Antibody Fv variants against the Opitutae UPF0102 protein CML12_02110

The starting design is an antibody Fv that sits across strands, helices and loops of its target, the UPF0102 protein CML12_02110 from Opitutae.

Target sequence: MVAQWVEGFILIGLMLKFPGIDKIFSAFQSRQWMWWRPKSWNSMSRSEKGARGEALARAYCSKKLGYRCLVRNWRSGRGEIDLICLDGTALVFVEVRLRPVGARISGVHSIDAEKKAVLRRTARAYLQGLKRQPKTYRFDVVSIAFSGSNQYKISHYRNVALF

Starting design: VH: EVQLVQSGAEVKKPGESLKISCKGSGYSFTNYYIGWVRQMPGKGLEWMGDIHPGDNDITYSEKFKVQVTISADKSISTAYLQWSSLKASDTAMYYCARAPIDNLGIELRAYDYWGQGTLVTVSS VL: DIVMTQTPLSLSVTPGQPASISCRSSQSLLHSHGTNFLHWYLQKPGQSPQLLIYKASDRASGVPDRFSGSGSGTDFTLKISRVEAEDVGVYYCSQDLTGHATFGQGTKVEIK

A model of the two together, with the target as the first chain:
């Protein structure tokens, strides 16, 4: 069932049951009260794009991957973890990356060493606050490639080296 | 200070549509889940679903997912519960409730503030 | 769905005496990091529910310390050390392990 491109318009009443597909349905969740076209990627600020990317990633994690999403935007010092979820008994730290379609591959796997150090320290700060250490924890990356007014494609990279 | 104020009681006939509201104030409306809970006359509490207004993350109980629509309008800090076609068995009290975020940042469904309830009566 | 079973379903208590309500879940509510996704509410006659205990043992704001929660995994208990007239109502446990909530059937507490 291939969705046709709808120019700048996303309207969804059923999107929680549809996992993070790169169709118009996944952006509809934030636009239910509007009768006109939703905001284009190109007209969004960096902050607005980031917020939309995190919403898409979270919906993908919960609806497509079946994760229980526990925490959003957890901060410690200058570091931030975009999502913290459960996959069964495993605690999953998730980094959301948003890039235009057609960007040259730097690879979502090649998060630079400084960024990795910040993420590692921040995730460890979260773990240190827990009453009990989970037996299993890992780091995932959810990469969103966006295009056009409202199109996107989600890639999930499970268990990316961080720890 | 945190308040959830629900729309008034409704008397409807089977087959009619209905949308009831829950207005939140005294907190950042877009950052907390709002849940809907049904209580049929003389019965216990039933979770219907919830919504995170900030990213429009909606979860339905399997029992209710085809019977109702949950939505929110963050510009007026209001969550909604809606039926397209009411049945007599929809006669109940409907509560909205806000879920907290705990000291570990966990978004719990441990509802700490409740609306006053909206009584919906559906009869021929 | 996770089934929550409360016992007893009804309880009559002499004022000043302790009360205990049990809640059992059909699967463990314990997260691997030590959190139990189990909560307790009181609905007083004619009122909206109010949160008493969350995460099995944490008292909600404003809840008197005569209310305490204990247990882990599948078996949980709410205790009232000395029941007062204002404690009359229906007590519910609930879980939210997967982000889908379910409630127990309720335990009606009355004063003898």
């Amino acid at each position: 069932m291939v969705a046709q491109w709808v120019e700048g318009f996303i309207l969804i009443g059923l999107m929680l049951k549809f996992p993070g597909i790169d169709k118009i349905f996944s952006a509809f969740q934030s636009r239910q009260w509007m009768w006109w076209r939703p905001k284009s990627w190109n007209s969004m600020s960096r902050s607005e794009k980031g917020a939309r990317g995190e919403a898409l990633a979270r919906a993908y994690c919960s609806k497509k991957l079946g994760y229980r999403c526990l925490v959003r935007n957890w901060r410690s010092g200058r570091g931030e973890i975009d999502l913290i979820c459960l996959d069964g008994t495993a605690l999953v730290f998730v980094e959301v990356r948003l890039r235009p379609v057609g960007a040259r591959i730097s690879g979502v796997h090649s998060i630079d060493a400084e960024k990795k150090a910040v993420l590692r320290r921040t995730a460890r700060a979260y773990l240190q606050g827990l009453k009990r250490q989970p037996k299993t924890y890992r780091f995932d990356v959810v990469s969103i490639a966006f295009s056009g007014s409202n199109q996107y494609k989600i890639s999930h990279y499970r268990n990316v080296a961080l720890f | 200070e945190v308040q959830l104020v629900q729309s008034g009681a409704e008397v409807k006939k089977p087959g009619e549509s209905l949308k009831i509201s829950c207005k939140g104030s005294g907190y950042s409306f877009t950052n907390y889940y709002i849940g809907w809970v049904r209580q049929m006359p003389g019965k216990g509490l039933e979770w219907m679903g919830d919504i995170h207004p900030g990213d429009n993350d909606i979860t339905y109980s399997e029992k209710f997912k085809v019977q109702v629509t949950i939505s929110a309008d963050k510009s007026i800090s209001t969550a909604y519960l809606q039926w397209s076609s009411l049945k007599a068995s929809d006669t109940a009290m409907y509560y909205c409730a806000r879920a907290p975020i705990d000291n570990l940042g966990i978004e719990l469904r441990a509802y700490d503030y409740w609306g006053q309830g909206t009584l919906v009566t559906v009869s021929s | 769905d996770i089934v929550m079973t409360q016992t007893p379903l009804s309880l009559s208590v002499t004022p000043g005496q302790p009360a205990s309500i049990s809640c059992r879940s059909s699967q463990s509510l314990l997260h691997s990091h030590g959190t139990n996704f189990l909560h307790w509410y009181l609905q007083k006659p004619g009122q909206s529910p109010q949160l008493l205990i969350y995460k099995a043992s944490d008292r909600a704001s404003g809840v008197p310390d005569r209310f305490s929660g204990s247990g882990s995994g599948t078996d949980f208990t709410l205790k009232i050390s000395r029941v007062e007239a204002e404690d009359v109502g229906v007590y519910y446990c609930s879980q939210d392990l997967t982000g889908h909530a379910t409630f127990g059937q309720g335990t009606k507490v009355e004063i003898k």

Numbering is sequential along each chain. VH Asp55, Asp57 and Glu107 and VL Asp96 form salt bridges with a basic patch made of target Arg58, Arg68 and Arg72. CDR-H3 and CDR-L1 cover a nonpolar patch that includes target Leu70, Leu86 and Leu130. All structures and effects on binding come from a computer model, and none is measured. Each mutant is built on and compared with the baseline, the best design so far.

1. Q: VL His31 rests on target Leu86, and VL Leu97 grazes target Arg68. What does VL His31Val + Leu97Gln do?
A: The mutant ranks higher and becomes the baseline. The pose shifts, although Val31 and Gln97 keep the same partners. Valine may suit the leucine surface better than polar histidine does, but neither change is tested alone, so neither can take the credit.

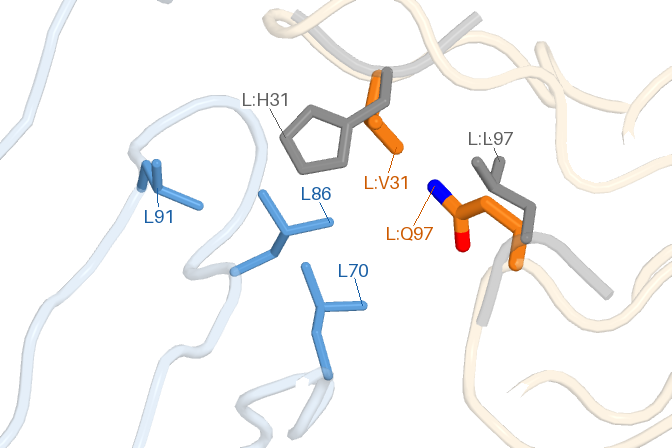
VL His31Val + Leu97Gln with target Leu70, Leu86 and Leu91, showing old side chains in gray, new ones in orange and target residues in blue. These views use one predicted model apiece and draw its polar contacts as dashes; the text counts only contacts that most of the models share.

2. Q: VH Arg109 lies near the like charge of target Arg68, and VL Val31 contacts target Leu86. How does VH Arg109Glu + VL Val31Ile fare?
A: Predicted affinity falls sharply, and the baseline stays. The model cannot place the antibody reliably. Reversing the charge looks attractive on paper, and no contacts are available to explain the loss or assign it to either change.

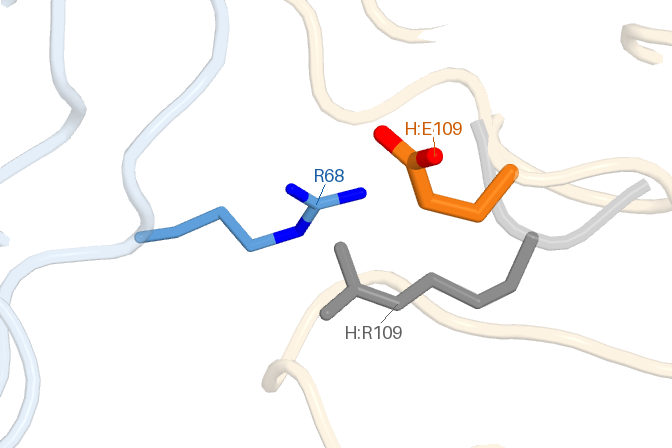
VH Arg109Glu, overlaid on the earlier pose, with target Arg68.

3. Q: VH Gly105 brushes target Leu70 and Val71, while VL His33 lies against target Leu86 and Leu130. What follows from VH Gly105His + VL His33Arg?
A: The calculation strongly disfavors the pair, and it is dropped. No dependable pose emerges. Added bulk in CDR-H3, a charge beside the leucines, or both could be responsible.

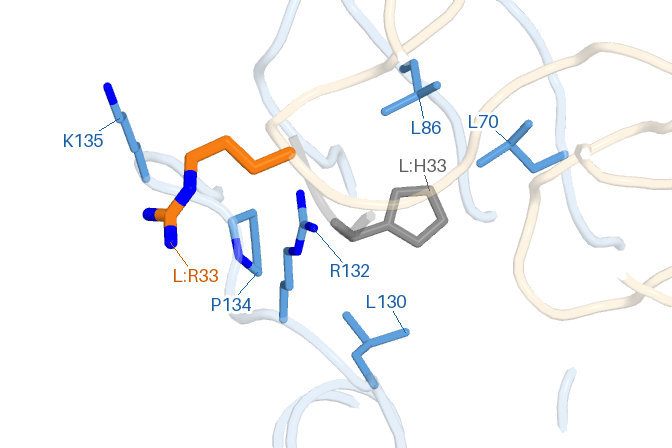
VL His33Arg, overlaid on the earlier pose, with target Leu70, Leu86, Leu130 and Arg132.

4. Q: In the baseline, VH Asp57 only lightly touches target Arg58, Lys63 and Arg72. What is the effect of VH Asp57Gln?
A: It is predicted to be neutral and is not kept. In a shifted pose, Gln57 hydrogen-bonds to the backbone of target Ala55 and leans on target Arg58 and Ala59. These contacts may offset the loss of a negative charge near the basic patch.

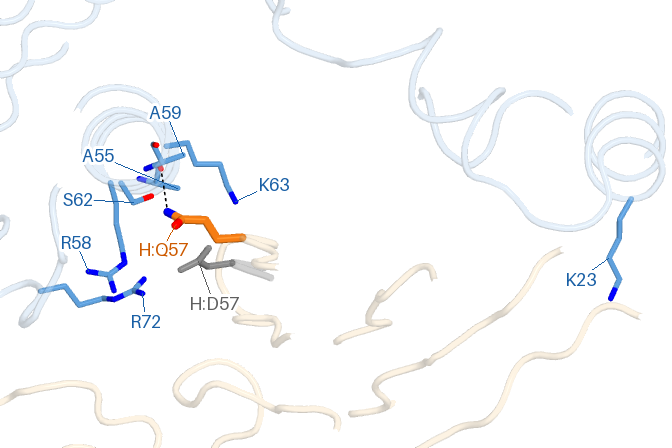
VH Asp57Gln with target Ala55, Arg58, Ala59, Lys63 and Arg72.

5. Q: VH Asp55 sits against target Ala55 and forms salt bridges with target Arg58 and Arg72. How does VH Asp55Asn compare?
A: It ranks far lower, so aspartate stays. The model finds no convincing arrangement for the complex. Asparagine is nearly the same size but uncharged, which suggests that the charge matters here.

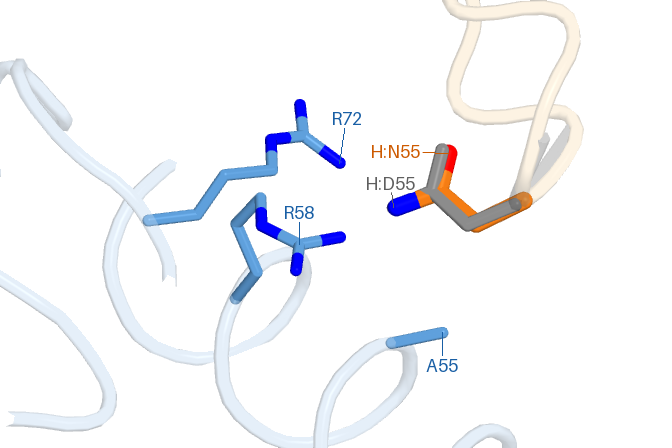
VH Asp55Asn, overlaid on the earlier pose, with target Ala55, Arg58 and Arg72.

6. Q: What happens with VH Gly105Ile, where glycine skims target Leu70 and Val71?
A: The change is expected to reduce affinity greatly and is set aside. The pose becomes uncertain. Although the neighbors are nonpolar, a branched side chain may crowd the target strand or restrict a loop shape that glycine allows.

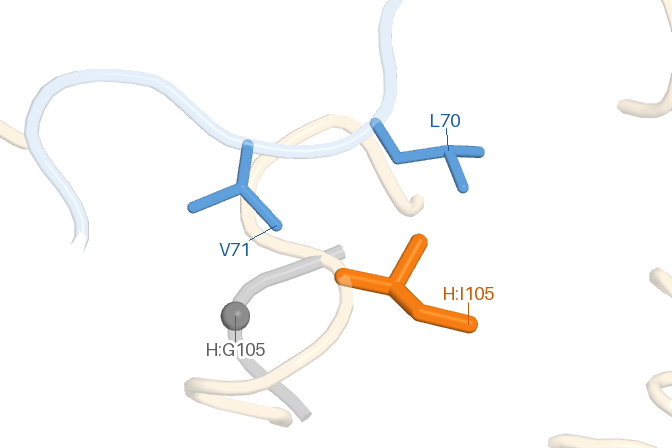
VH Gly105Ile with target Leu70 and Val71.

7. Q: VL Ser32 hydrogen-bonds to the backbone of target Thr89 and nestles against that residue and target Pro134. What does VL Ser32Arg do?
A: Predicted affinity drops steeply, and serine stays. Arg32 touches target Thr89 and Lys135, but the hydrogen bond and the proline contact are gone. Those losses, together with repulsion from the lysine, probably account for the result.

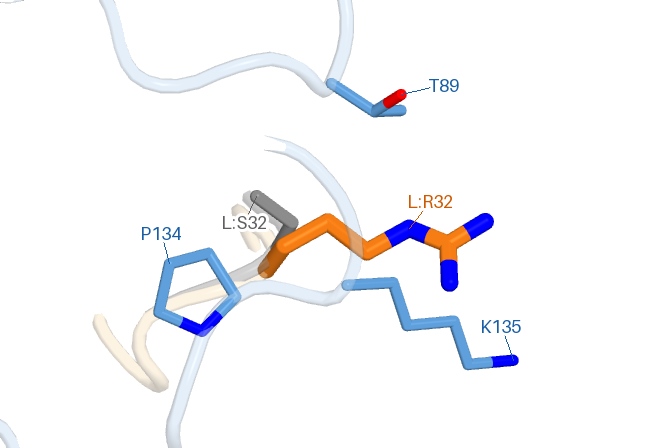
VL Ser32Arg with target Thr89, Pro134 and Lys135.

8. Q: VH Tyr33 hydrogen-bonds to target Arg72. Where does VH Tyr33Pro rank?
A: It ranks lower, leaving the baseline as it is. Proline makes no lasting target contact. VH Ile58 also loses its backbone hydrogen bond to target Lys63, and VH Glu107 loses its packing against target Arg72. The tyrosine likely helps position that arginine, and proline may also distort CDR-H1.

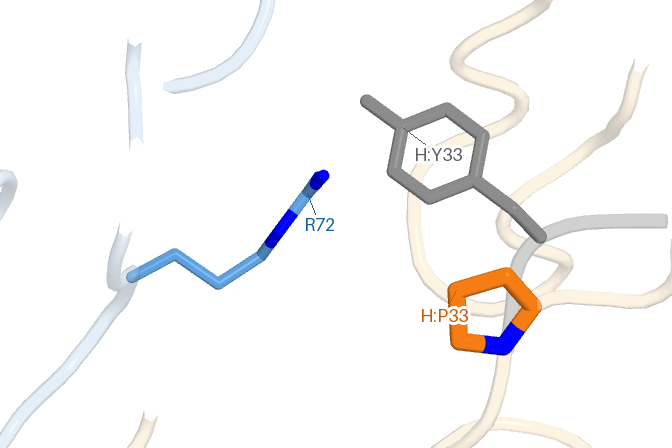
VH Tyr33Pro with target Arg72.

9. Q: VL Asp96 holds target Arg68 through a salt bridge and a backbone hydrogen bond. What comes of VL Asp96Tyr?
A: It is predicted to be strongly deleterious and is discarded. The antibody has no reliable placement. A plausible reason is that tyrosine removes the arginine's charge partner while demanding more room.

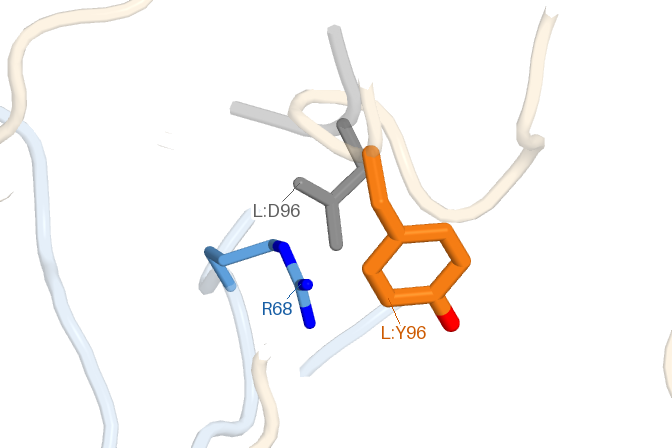
VL Asp96Tyr with target Arg68.

10. Q: VH Gly105 has only glancing contact with target Leu70 and Val71. How does VH Gly105Met fare?
A: The calculation disfavors it, so glycine remains. Methionine hardly engages those same residues, and the pose shifts. VH Asp57 gains a salt bridge to target Arg72, VH Leu104 meets target Gly129, and VH Ile106 trades packing on target Leu70 for a backbone hydrogen bond. Meanwhile, VH Ile58 loses its bond to target Lys63, and VL Ser32 leaves target Pro134. Bulk here seems to force a rearrangement, which flexible methionine may accommodate better than isoleucine.

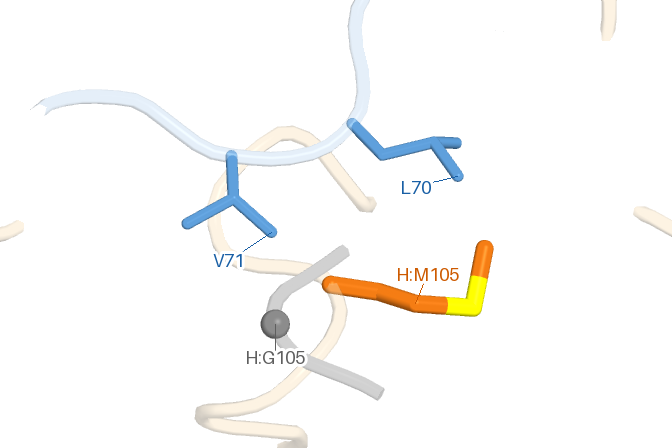
VH Gly105Met with target Leu70 and Val71, the old binder overlaid on the new pose.

11. Q: VH Asp55 pairs with target Arg58 and Arg72 and touches target Ala55. What is the effect of VH Asp55Met?
A: A large fall in affinity is predicted, and the baseline holds. Methionine lies against all three residues but forms no salt bridge. VH Tyr33 loses its bond to target Arg72, and VH Leu104 loses its hold on target Tyr126 and Leu130, though VL His33 gains contact with target Leu70. Taken with the asparagine result, this suggests that neither similar shape nor packing replaces the charge.

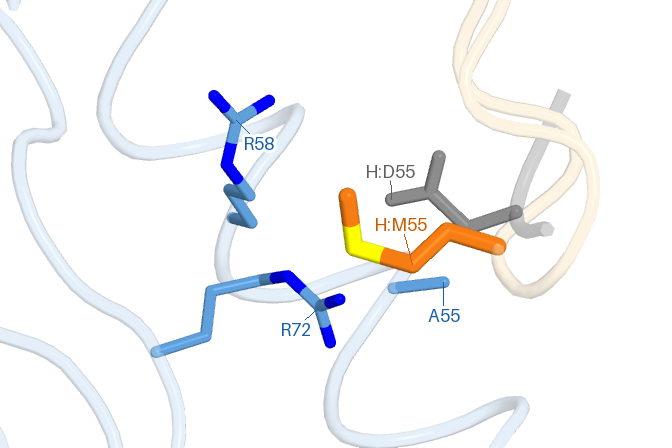
VH Asp55Met with target Ala55, Arg58 and Arg72.

12. Q: VH Asn56 has no consistent contact with the target. What does VH Asn56Ser do?
A: Predicted affinity rises, and this mutant becomes the baseline. Serine has no steady partner either, so the contacts do not explain the gain. An indirect effect on the shape of CDR-H2 is possible.

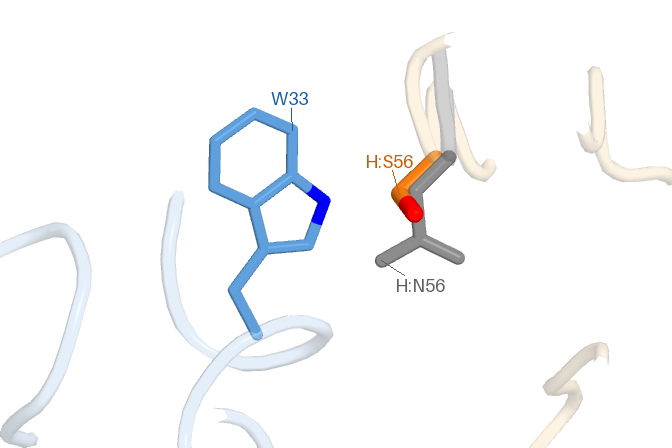
VH Asn56Ser with target Trp33.

13. Q: VH His52 rests against target Arg72, and VH Gly105 grazes target Leu70 and Val71. How does VH His52Gln + Gly105Met compare?
A: The pair ranks far lower and is not carried forward. The model settles on no trustworthy pose. Gly105Met alone is disfavored less severely, so losing the histidine ring may add a penalty, but the baselines differ and His52Gln is not tested alone.

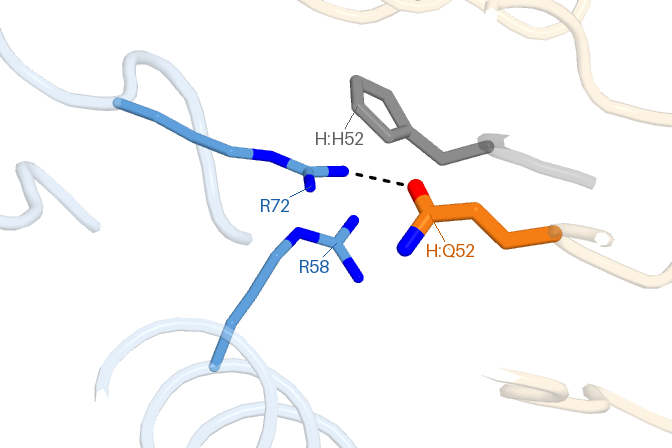
VH His52Gln with target Arg58 and Arg72.

14. Q: VL His33 now contacts target Leu130. What follows from VL His33Ile?
A: The change is expected to enhance affinity and joins the baseline. Ile33 reaches target Leu91 as well as Leu130, and VH His52 gains a hydrogen bond to target Arg72. An aliphatic side chain probably fits this leucine cluster better than a polar or charged one.

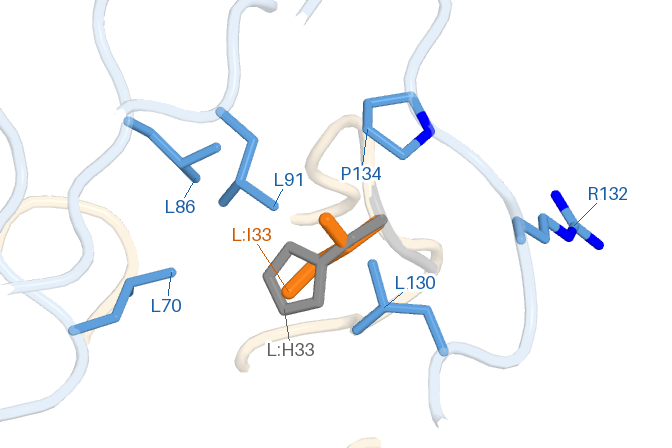
VL His33Ile with target Leu70, Leu86, Leu91 and Leu130.

The best design overall carries VH Asn56Ser and VL His31Val + His33Ile + Leu97Gln. It ranks far higher than the start, and its interface is predicted with confidence.

Final design: VH: EVQLVQSGAEVKKPGESLKISCKGSGYSFTNYYIGWVRQMPGKGLEWMGDIHPGDSDITYSEKFKVQVTISADKSISTAYLQWSSLKASDTAMYYCARAPIDNLGIELRAYDYWGQGTLVTVSS VL: DIVMTQTPLSLSVTPGQPASISCRSSQSLLVSIGTNFLHWYLQKPGQSPQLLIYKASDRASGVPDRFSGSGSGTDFTLKISRVEAEDVGVYYCSQDQTGHATFGQGTKVEIK

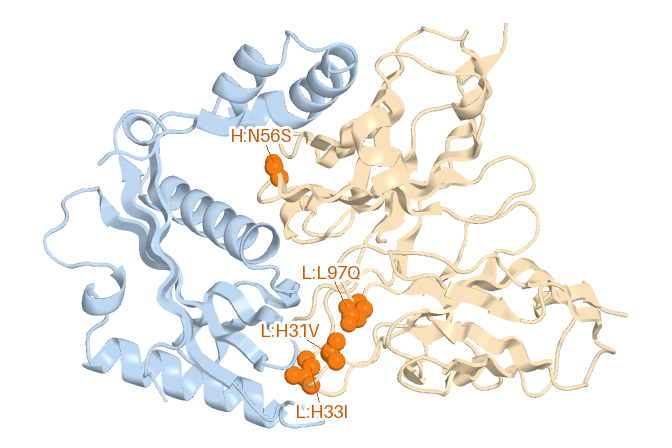
The whole final complex, with the target in pale blue, the binder in pale orange and side chains that differ from the start as orange spheres.

Against this target, the predictions favor acidic side chains facing the arginines: VH Asp55 and Glu107 at target Arg72, and VL Asp96 at target Arg68. VH Tyr33 and His52 add rings that both pack against and hydrogen-bond to target Arg72. VH Asp57 pairs with target Arg58 in the final model, but its position tolerates glutamine.

On the target's leucines, the predictions favor aliphatic side chains: VL Ile33 at Leu91 and Leu130, VL Val31 at Leu86, VH Leu104 at Leu130 and VH Ile106 at Leu70. The case for VH Leu104, Ile106 and Glu107 rests on modelled contacts alone, and VL Val31 is favored only as tested with VL Gln97. Small residues are preferred at VH Gly105, VH Ser56 and VL Ser32.

The calculations argue against replacing the acid at VH 55 or VL 96, adding bulk at VH 105, and placing proline at VH 33 or arginine at VL 32. Arginine at VL 33 and glutamate at VH 109 are also suspect, though each appears only alongside another change.